How can an antibody grip a site where greasy side chains on strands lie beside loops rich in aromatic and polar groups? It has to cover the nonpolar surface while leaving charges and hydrogen-bonding groups with partners or water. The target posing this problem is bacteriophage lambda head decoration protein D, from Bacillota.

Target sequence: MAKIRVTEYSNRKEILKYDHYVSEAIVLTQANSTTVDGKKIVKAGTILPANNATAKGVVLYDVDVTNGDEVGSLVIHGFIDKSKLPVQPDSAAITALPMIKFI

Starting antibody Fv: VH: EVQLVESGGGLVQPGGSLRLSCAASGFTFDDYFMHWVRQAPGKGLEWVASIFPKNGVTYYADSVKGRFTISADTSKNTAYLQMNSLRAEDTAVYYCARESFDIDFPGAMEYWGQGTLVTVSS VL: DIQMTQSPSSLSASVGDRVTITCRASQSIEWGLAWYQQKPGKAPKLLIYSADNLQSGVPSRFSGSRSGTDFTLTISSLQPEDFATYYCQQTYLKGPQTYTFGQGTKVEIK

The predicted pose of the binder on its target:
């Protein structure tokens, strides 16, 4: 069942170096997740679709997809703090994301 | 090599409409915030509106909200400002500007056009 | 809403003088401030970004500084080409995207 998420600004934007960005809505699935304490979580900082030349953006905040698909936020423009990422961006992903600075 | 050229200014009566254009070149247009900033004669700079052309997200100053519409045509590398219900206080030089991304700093307006004059008068 | 109060509104100075212009934010904007120079009939030109960083191609006589919500633009030795109006702009974007300029400081050469 699709959930309507009230926009919950701000409280897990740890990956942003500056609070100035553009994001798009994205459907997040268990295929994008890792298991954390028995839950399927798409972690903030995940590069989607993949950490390679196909990269389109960076997930802004953690999303629990244990019970099915959820709408998340994909950063497409902005400034990311590399030290806050669960996995560092590959060079091919960085090249594919010219409007995201990893600093 | 970045260039921004505004056009479409002119004389218009109160209550009228006018459409401004900002033709951009020298950069990947749809990847940068674009802004309209105006300056009334003898006055300071006032931000009017912003757009991120790739996905069409927009922001407006309260003074123009509901009357002005910013848009972009990525196939023409052009931003527009549709101005409706014009008032005397909208008289200004209108600049378009591109927000910086090549410095590690958000929000600064690194490149500006030379402006186009809008006069709202009876 | 963040208000930017610039002072003075105008000043006159001689070539070689040290000129100081201030901008005060009504609330914290951290380092989110830019300075612009505008000559008569011309578009603004970015001088300083992130409060104290000099834009490429801008003479080193220009500098910026921050103390809390007070920001300063300094011209260490005024030159004839520095006759212009100077604006600060807050770039600390929170909530609705808004950009706020100071009202400007006109610098006249004696």
């Amino acid at each position: 069942m699709a959930k309507i998420r009230v926009t919950e600004y701000s409280n897990r934007k740890e990956i942003l170096k500056y609070d100035h960005y553009v994001s798009e809505a994205i459907v997040l699935t268990q295929a994008n997740s890792t298991t954390v304490d028995g839950k399927k979580i798409v972690k903030a900082g995940t590069i989607l679709p993949a950490n390679n030349a196909t990269a389109k953006g960076v997930v802004l905040y953690d999303v629990d997809v244990t019970n099915g698909d959820e709408v998340g936020s994909l950063v497409i423009h902005g400034f990311i703090d590399k030290s806050k990422l669960p996995v560092q961006p590959d060079s091919a992903a960085i090249t594919a994301l010219p409007m995201i600075k990893f600093i | 090599e970045v260039q921004l050229v505004e056009s479409g200014g002119g004389l218009v009566q109160p209550g009228g409409s006018l459409r401004l254009s900002c033709a951009a070149s020298g950069f990947t247009f749809d990847d940068y915030f674009m802004h309209w900033v105006r300056q009334a004669p003898g006055k300071g700079l006032e931000w009017v509106a912003s757009i991120f052309p790739k996905n069409g997200v927009t922001y407006y100053a309260d003074s123009v909200k509901g009357r002005f519409t910013i848009s972009a045509d990525t196939s023409k590398n052009t931003a527009y400002l549709q101005m409706n219900s014009l008032r005397a206080e909208d008289t200004a030089v209108y600049y378009c500007a591109r927000e910086s991304f090549d410095i590690d700093f958000p929000g600064a307006m690194e490149y500006w056009g030379q402006g186009t004059l809008v006069t709202v008068s009876s | 809403d963040i208000q930017m109060t610039q002072s003075p509104s105008s000043l006159s100075a001689s070539v070689g003088d040290r000129v100081t212009i201030t901008c005060r934010a009504s609330q914290s904007i951290e380092w989110g401030l830019a300075w612009y120079q505008q000559k008569p009939g011309k578009a603004p030109k970015l001088l300083i970004y992130s409060a104290d960083n000099l834009q490429s191609g801008v003479p080193s006589r220009f500098s910026g500084s921050r103390s809390g919500t007070d920001f300063t633009l300094t011209i260490s030795s005024l030159q004839p080409e520095d006759f212009a109006t100077y604006y600060c702009q807050q770039t600390y974007l929170k909530g609705p995207q808004t950009y706020t300029f100071g009202q400007g400081t006109k610098v006249e050469i004696k």

All structures and binding effects described here are predicted by computer, and none is measured in a laboratory. Numbering is sequential along each chain. Antibody residues are marked heavy or light, and all others belong to the target. Each round is compared with the parent, the best design so far.

## Round 1

What does heavy F101N do, given that the original ring lies against target H77, G78, F79, M99, I100 and K101? It brings a large predicted loss. The variant has no reliable placement on the target, probably because a small polar amide cannot cover this largely nonpolar patch.

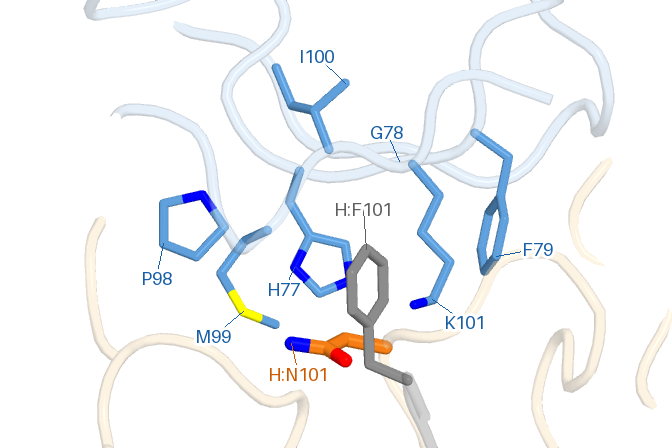
Heavy F101N on the parent's pose, with the old side chain gray, the new one orange and target residues, including H77, F79 and M99, blue. The close-ups each come from a single predicted structure, whose polar contacts are dashed; the text goes by what most predictions agree on, which may be fewer bonds.

## Round 2

What if heavy F101L puts leucine on that patch, while heavy F52V replaces a ring touching V22 and H77? The pair comes out far behind in the prediction, with no dependable binding geometry. Hydrophobicity alone may not replace these rings, though their effects cannot be separated.

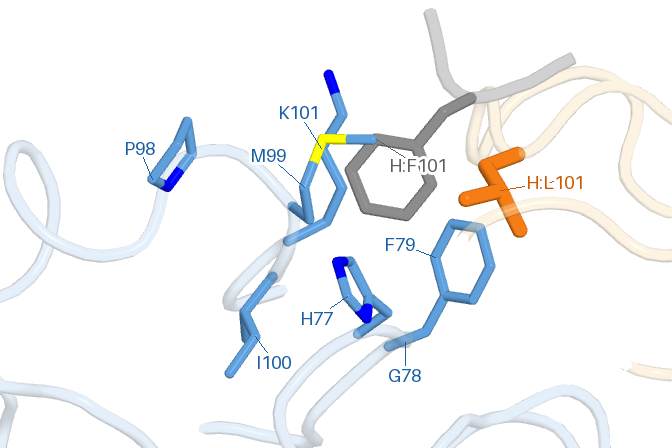
Heavy F101L beside target H77, F79 and M99.

## Round 3

How do heavy Y32E, heavy F105V and light Y99G fare, when the first original residue rests on M99 and the others graze F79 and H20, respectively? They are far inferior by the score, and the complex is uncertain. Losing three aromatic rings may remove both contact surface and loop support.

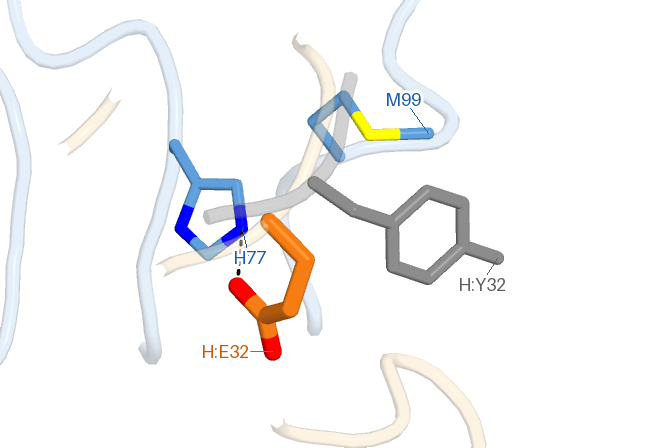
Heavy Y32E near target H77 and M99.

## Round 4

What follows from heavy D31I and heavy V57T? Heavy D31 touches M99 and makes a backbone hydrogen bond to H77, while heavy V57 has no steady partner. The modelled interface improves, and both substitutions carry forward.

Heavy I31 keeps M99 but loses the hydrogen bond, and heavy T57 brushes V22. Heavy F52 and heavy K54 now reach M99 as heavy Y32 leaves it, and heavy F33 meets H77. Better nonpolar cover around the methionine may explain the gain, but neither substitution is tested alone.

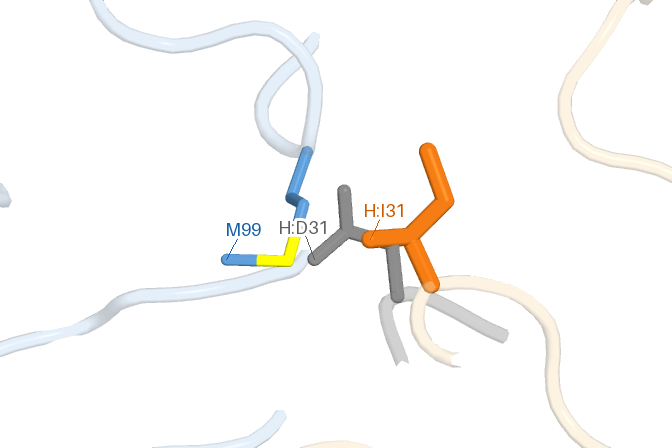
Heavy D31I beside target M99.

## Round 5

What happens when heavy P106L replaces a proline nestled against Y18, H20 and F79? The modelled interface deteriorates sharply. Leucine keeps Y18 and F79 but misses H20. Although heavy I103 gains F79, heavy F33 loses H77, heavy F52 loses M99 and heavy D104 loses target I103. Such scattered changes suggest that proline's rigidity sets the loop's shape.

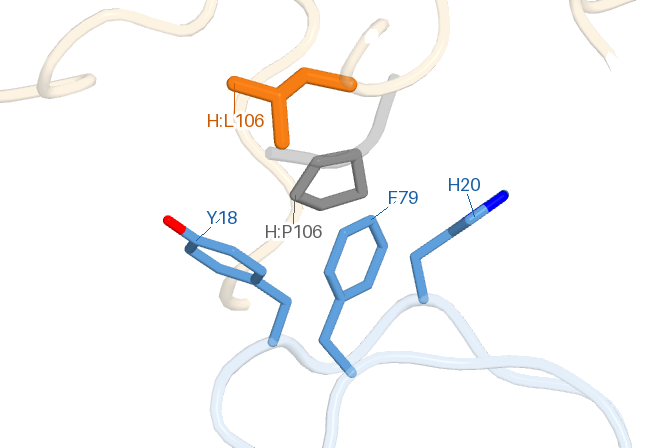
Heavy P106L among target Y18, H20 and F79.

## Round 6

How does heavy F105V do alone, now that the ring rests on Y18? It comes out ahead in the prediction and joins the parent. Valine still touches Y18, so the contacts do not explain why. The result hints that the other substitutions drove the loss in round 3, albeit in a different parent.

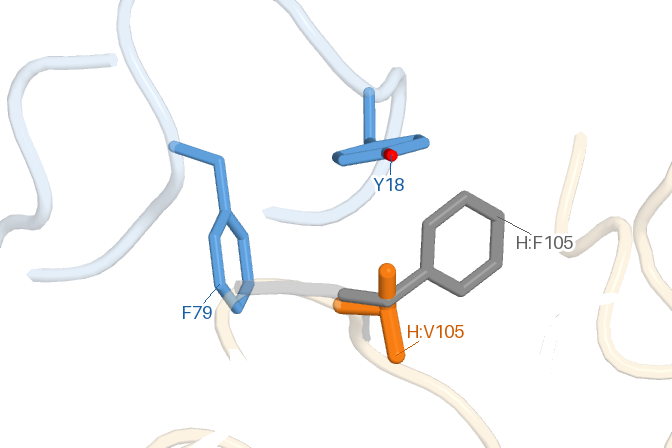
Heavy F105V near target Y18 and F79.

## Round 7

What about heavy F52I, heavy K54Y and heavy F101L? All three originals touch M99, with heavy F52 also on V22 and H77, and heavy F101 on its strand patch. The predicted loss is large, and no convincing arrangement emerges. Heavy F101L, shared with round 2, is a suspect but is not isolated.

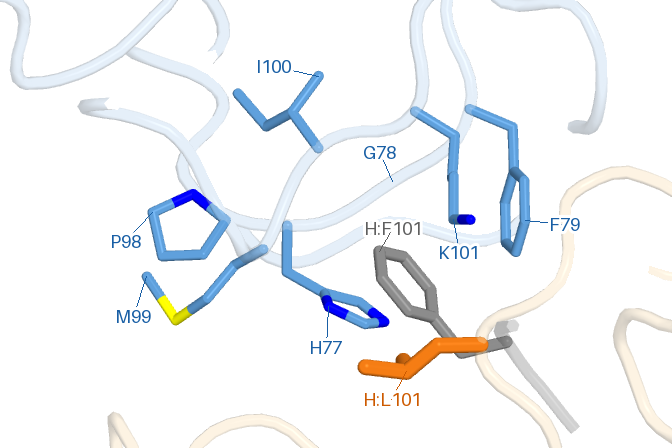
Heavy F101L on the parent's pose, near target H77, F79 and M99.

## Round 8

Does light K94N matter, where the lysine lies against D19? The prediction is essentially level, so the parent stays. Asparagine only skims D19, suggesting that the lysine's contact and positive charge contribute little.

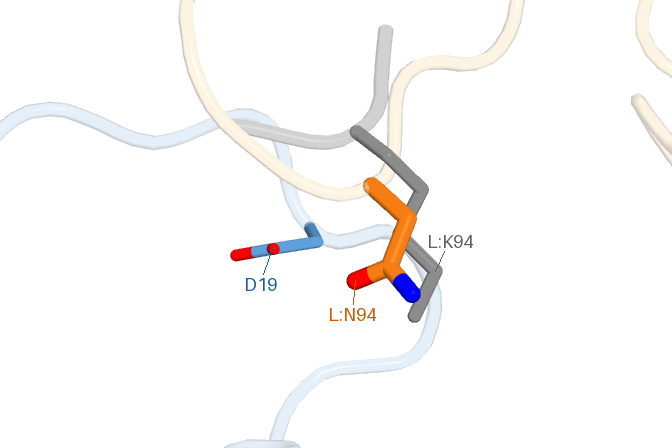
Light K94N beside target D19.

## Round 9

What does light L93I change, where leucine leans on H20? The variant is inferior by the score. Isoleucine contacts Y18 instead, and its backbone hydrogen-bonds to that of D19. These additions apparently do not repay leaving H20.

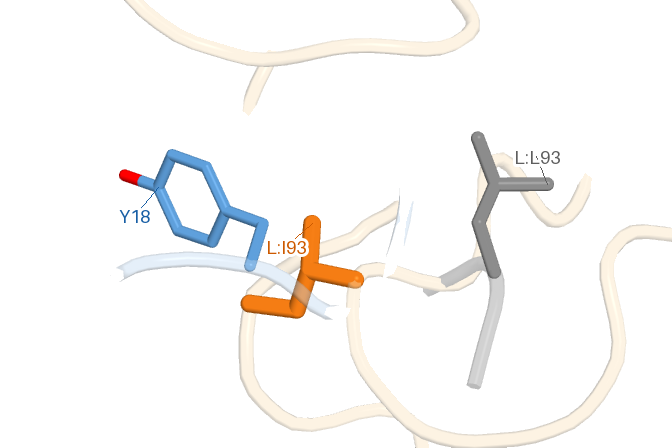
Light L93I near target Y18, with the parent laid onto the new pose.

## Round 10

How do heavy F101H and heavy P106I fare, replacing the ring on the strand patch and the proline against Y18, H20 and F79? They fall far behind in the prediction, without a trustworthy placement. A more polar ring, a less constrained loop or both could be responsible.

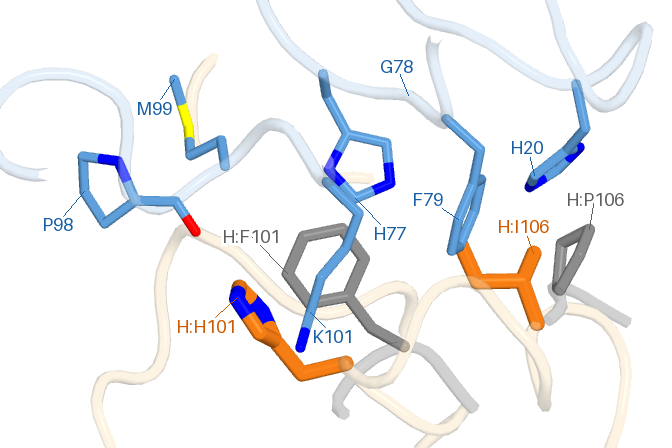
Heavy F101H and heavy P106I on the parent's pose, near target H20, H77, F79 and M99.

## Round 11

What if heavy I31D restores aspartate at a position touching M99, while heavy F101P replaces the ring on the strands? A large predicted loss follows, and the binding geometry is unresolved. Proline lacks the ring's reach and may bend the loop, while aspartate may suit methionine less well than isoleucine does.

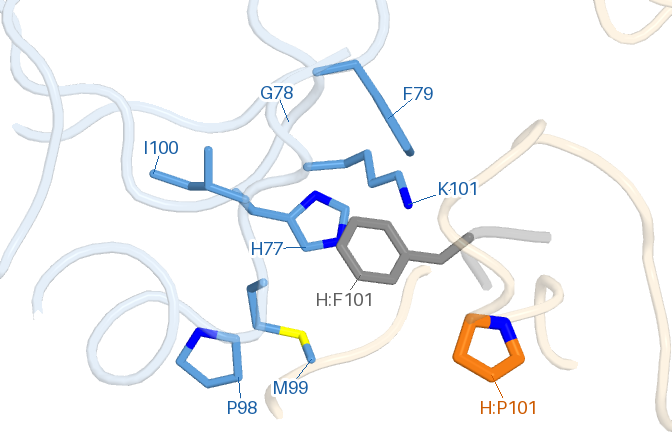
Heavy F101P near target H77, F79 and M99.

## Round 12

What comes of heavy I31V, heavy D102N and heavy V105L, whose original residues touch M99, graze K101 and touch Y18, respectively? The modelled interface deteriorates greatly. Those contacts persist, heavy N102 also brushes F79, and light K94 gains Y18. However, heavy F52 and heavy K54 leave M99, and heavy D104 loses its salt bridge to K101. Together, these conservative substitutions seem to displace other contacts.

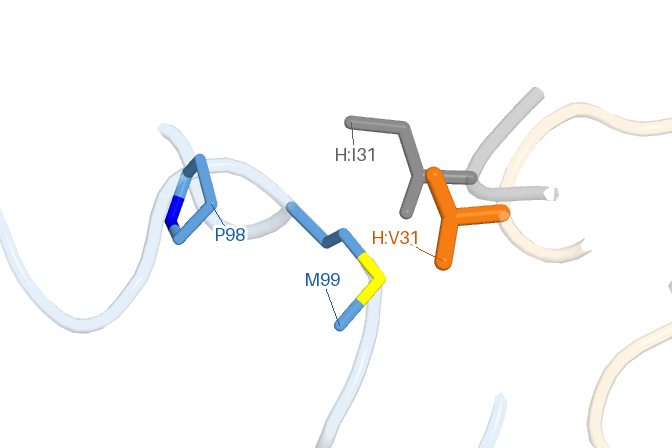
Heavy I31V beside target P98 and M99.

## Round 13

What do light L93H and light G95R do, where leucine rests on H20 and glycine has no lasting contact? They come out behind in the prediction. The histidine only skims D19 and H20. The arginine lies against Y21 and hydrogen-bonds to its backbone, but approaches the positive K13. Light Q97 gains a hydrogen bond to H20, while light K94 leaves D19. Repulsion and looser packing on H20 may outweigh the new bonds.

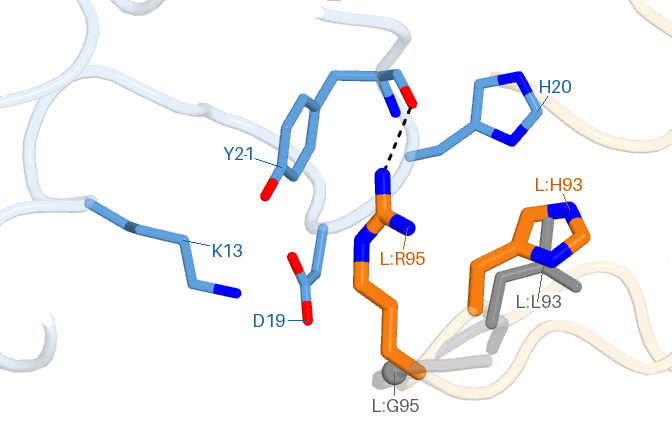
Light G95R and light L93H with target K13, D19, H20 and Y21.

## Round 14

How do heavy S100G and light G95N fare, when the serine just brushes F79 and the glycine has no steady partner? The variant is far inferior by the score. Neither new residue holds a target contact, and heavy D104 loses target I103. The contacts explain little, though adding or removing glycine may alter loop shape.

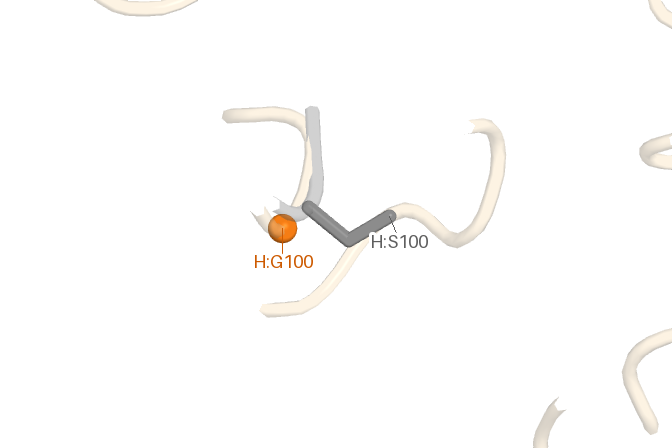
Heavy S100G, with no target residue close enough to draw.

## Round 15

What results from heavy F52L, light K94W and light G95P? The phenylalanine touches V22, H77 and M99, the lysine touches D19, and the glycine has no regular partner. The result is a predicted gain, and all three carry forward.

Leucine keeps the ring's partners. Tryptophan spreads across D19, H20 and Y21 and hydrogen-bonds to the Y21 backbone, while proline makes no steady contact. Target H20 loses its hydrogen bond with heavy E99 but gains a backbone hydrogen bond from light T91 and packing from light Y99. Heavy T57 settles onto V22. The broad indole plausibly suits this target loop, perhaps steadied by proline, but no single substitution can take the credit.

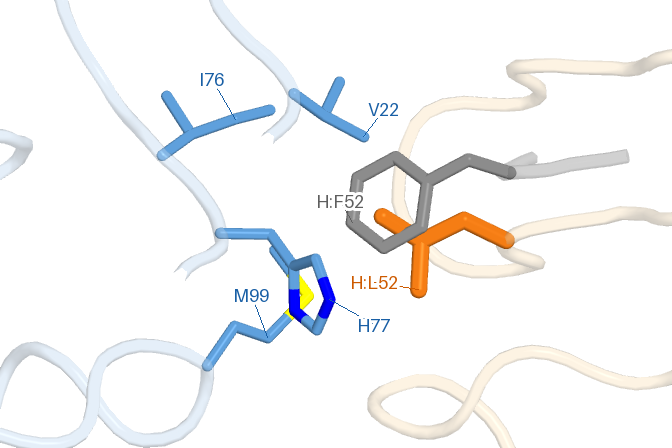
Heavy F52L among target V22, I76, H77 and M99.

## Round 16

What about heavy K54S, heavy D104S and light Y99R? The lysine touches M99, the aspartate pairs with K101 and touches target I103, and the tyrosine lies against H20 and hydrogen-bonds to it. The variant comes out far behind in the prediction and has no credible placement. Removing packing and a salt bridge together is a likely cause.

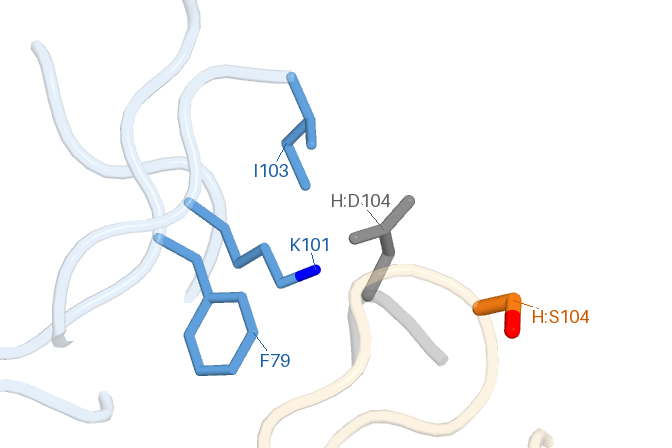
Heavy D104S on the parent's pose, near target F79, K101 and I103.

## Round 17

What does heavy F101A do, where the ring contacts H77, F79, M99, I100 and K101? The predicted loss is large, and the complex cannot be modelled with confidence. A methyl group presumably leaves most of the patch uncovered.

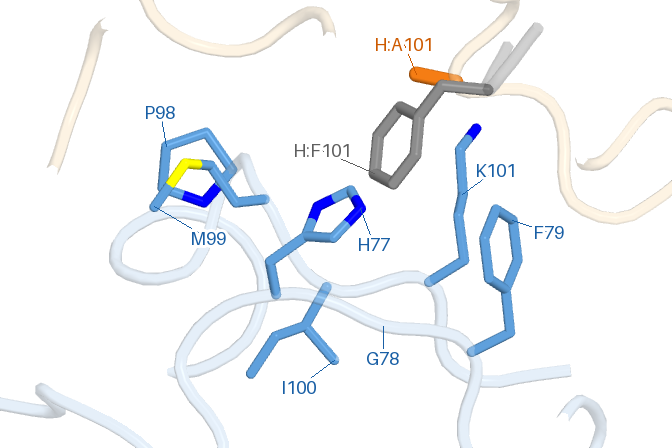
Heavy F101A on the parent's pose, near target H77, F79 and M99.

## The resulting design

The overall best design carries heavy D31I, F52L, V57T and F105V with light K94W and G95P. It is far superior to the start by the score, and its interface is confidently predicted.

Final sequence: VH: EVQLVESGGGLVQPGGSLRLSCAASGFTFDIYFMHWVRQAPGKGLEWVASILPKNGTTYYADSVKGRFTISADTSKNTAYLQMNSLRAEDTAVYYCARESFDIDVPGAMEYWGQGTLVTVSS VL: DIQMTQSPSSLSASVGDRVTITCRASQSIEWGLAWYQQKPGKAPKLLIYSADNLQSGVPSRFSGSRSGTDFTLTISSLQPEDFATYYCQQTYLWPPQTYTFGQGTKVEIK

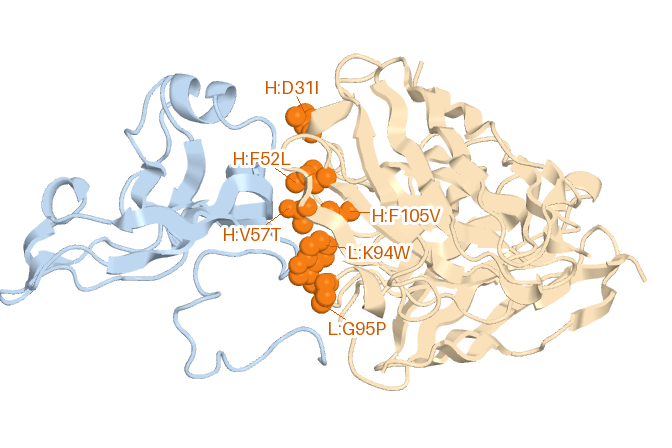
The final complex, with the target pale blue, the binder pale orange and side chains that differ from the start as orange spheres.

What does this target want from a binder? The predictions favor phenylalanine at heavy 101, against H77, F79 and M99 through K101, and proline at heavy 106, against Y18, H20 and F79. At heavy 105, beside Y18, they prefer valine to phenylalanine.

With less certainty, because the substitutions come in groups, they favor nonpolar cover of M99 by heavy I31 and heavy L52, an acid at heavy 104 facing K101, and hydrogen-bonding aromatics at light 94 and light 99 around H20, with proline at light 95.

They disfavor small or polar replacements at heavy 101, leucine at heavy 106 and the tested departures from light L93. A positive charge near target K13 may also be worth avoiding.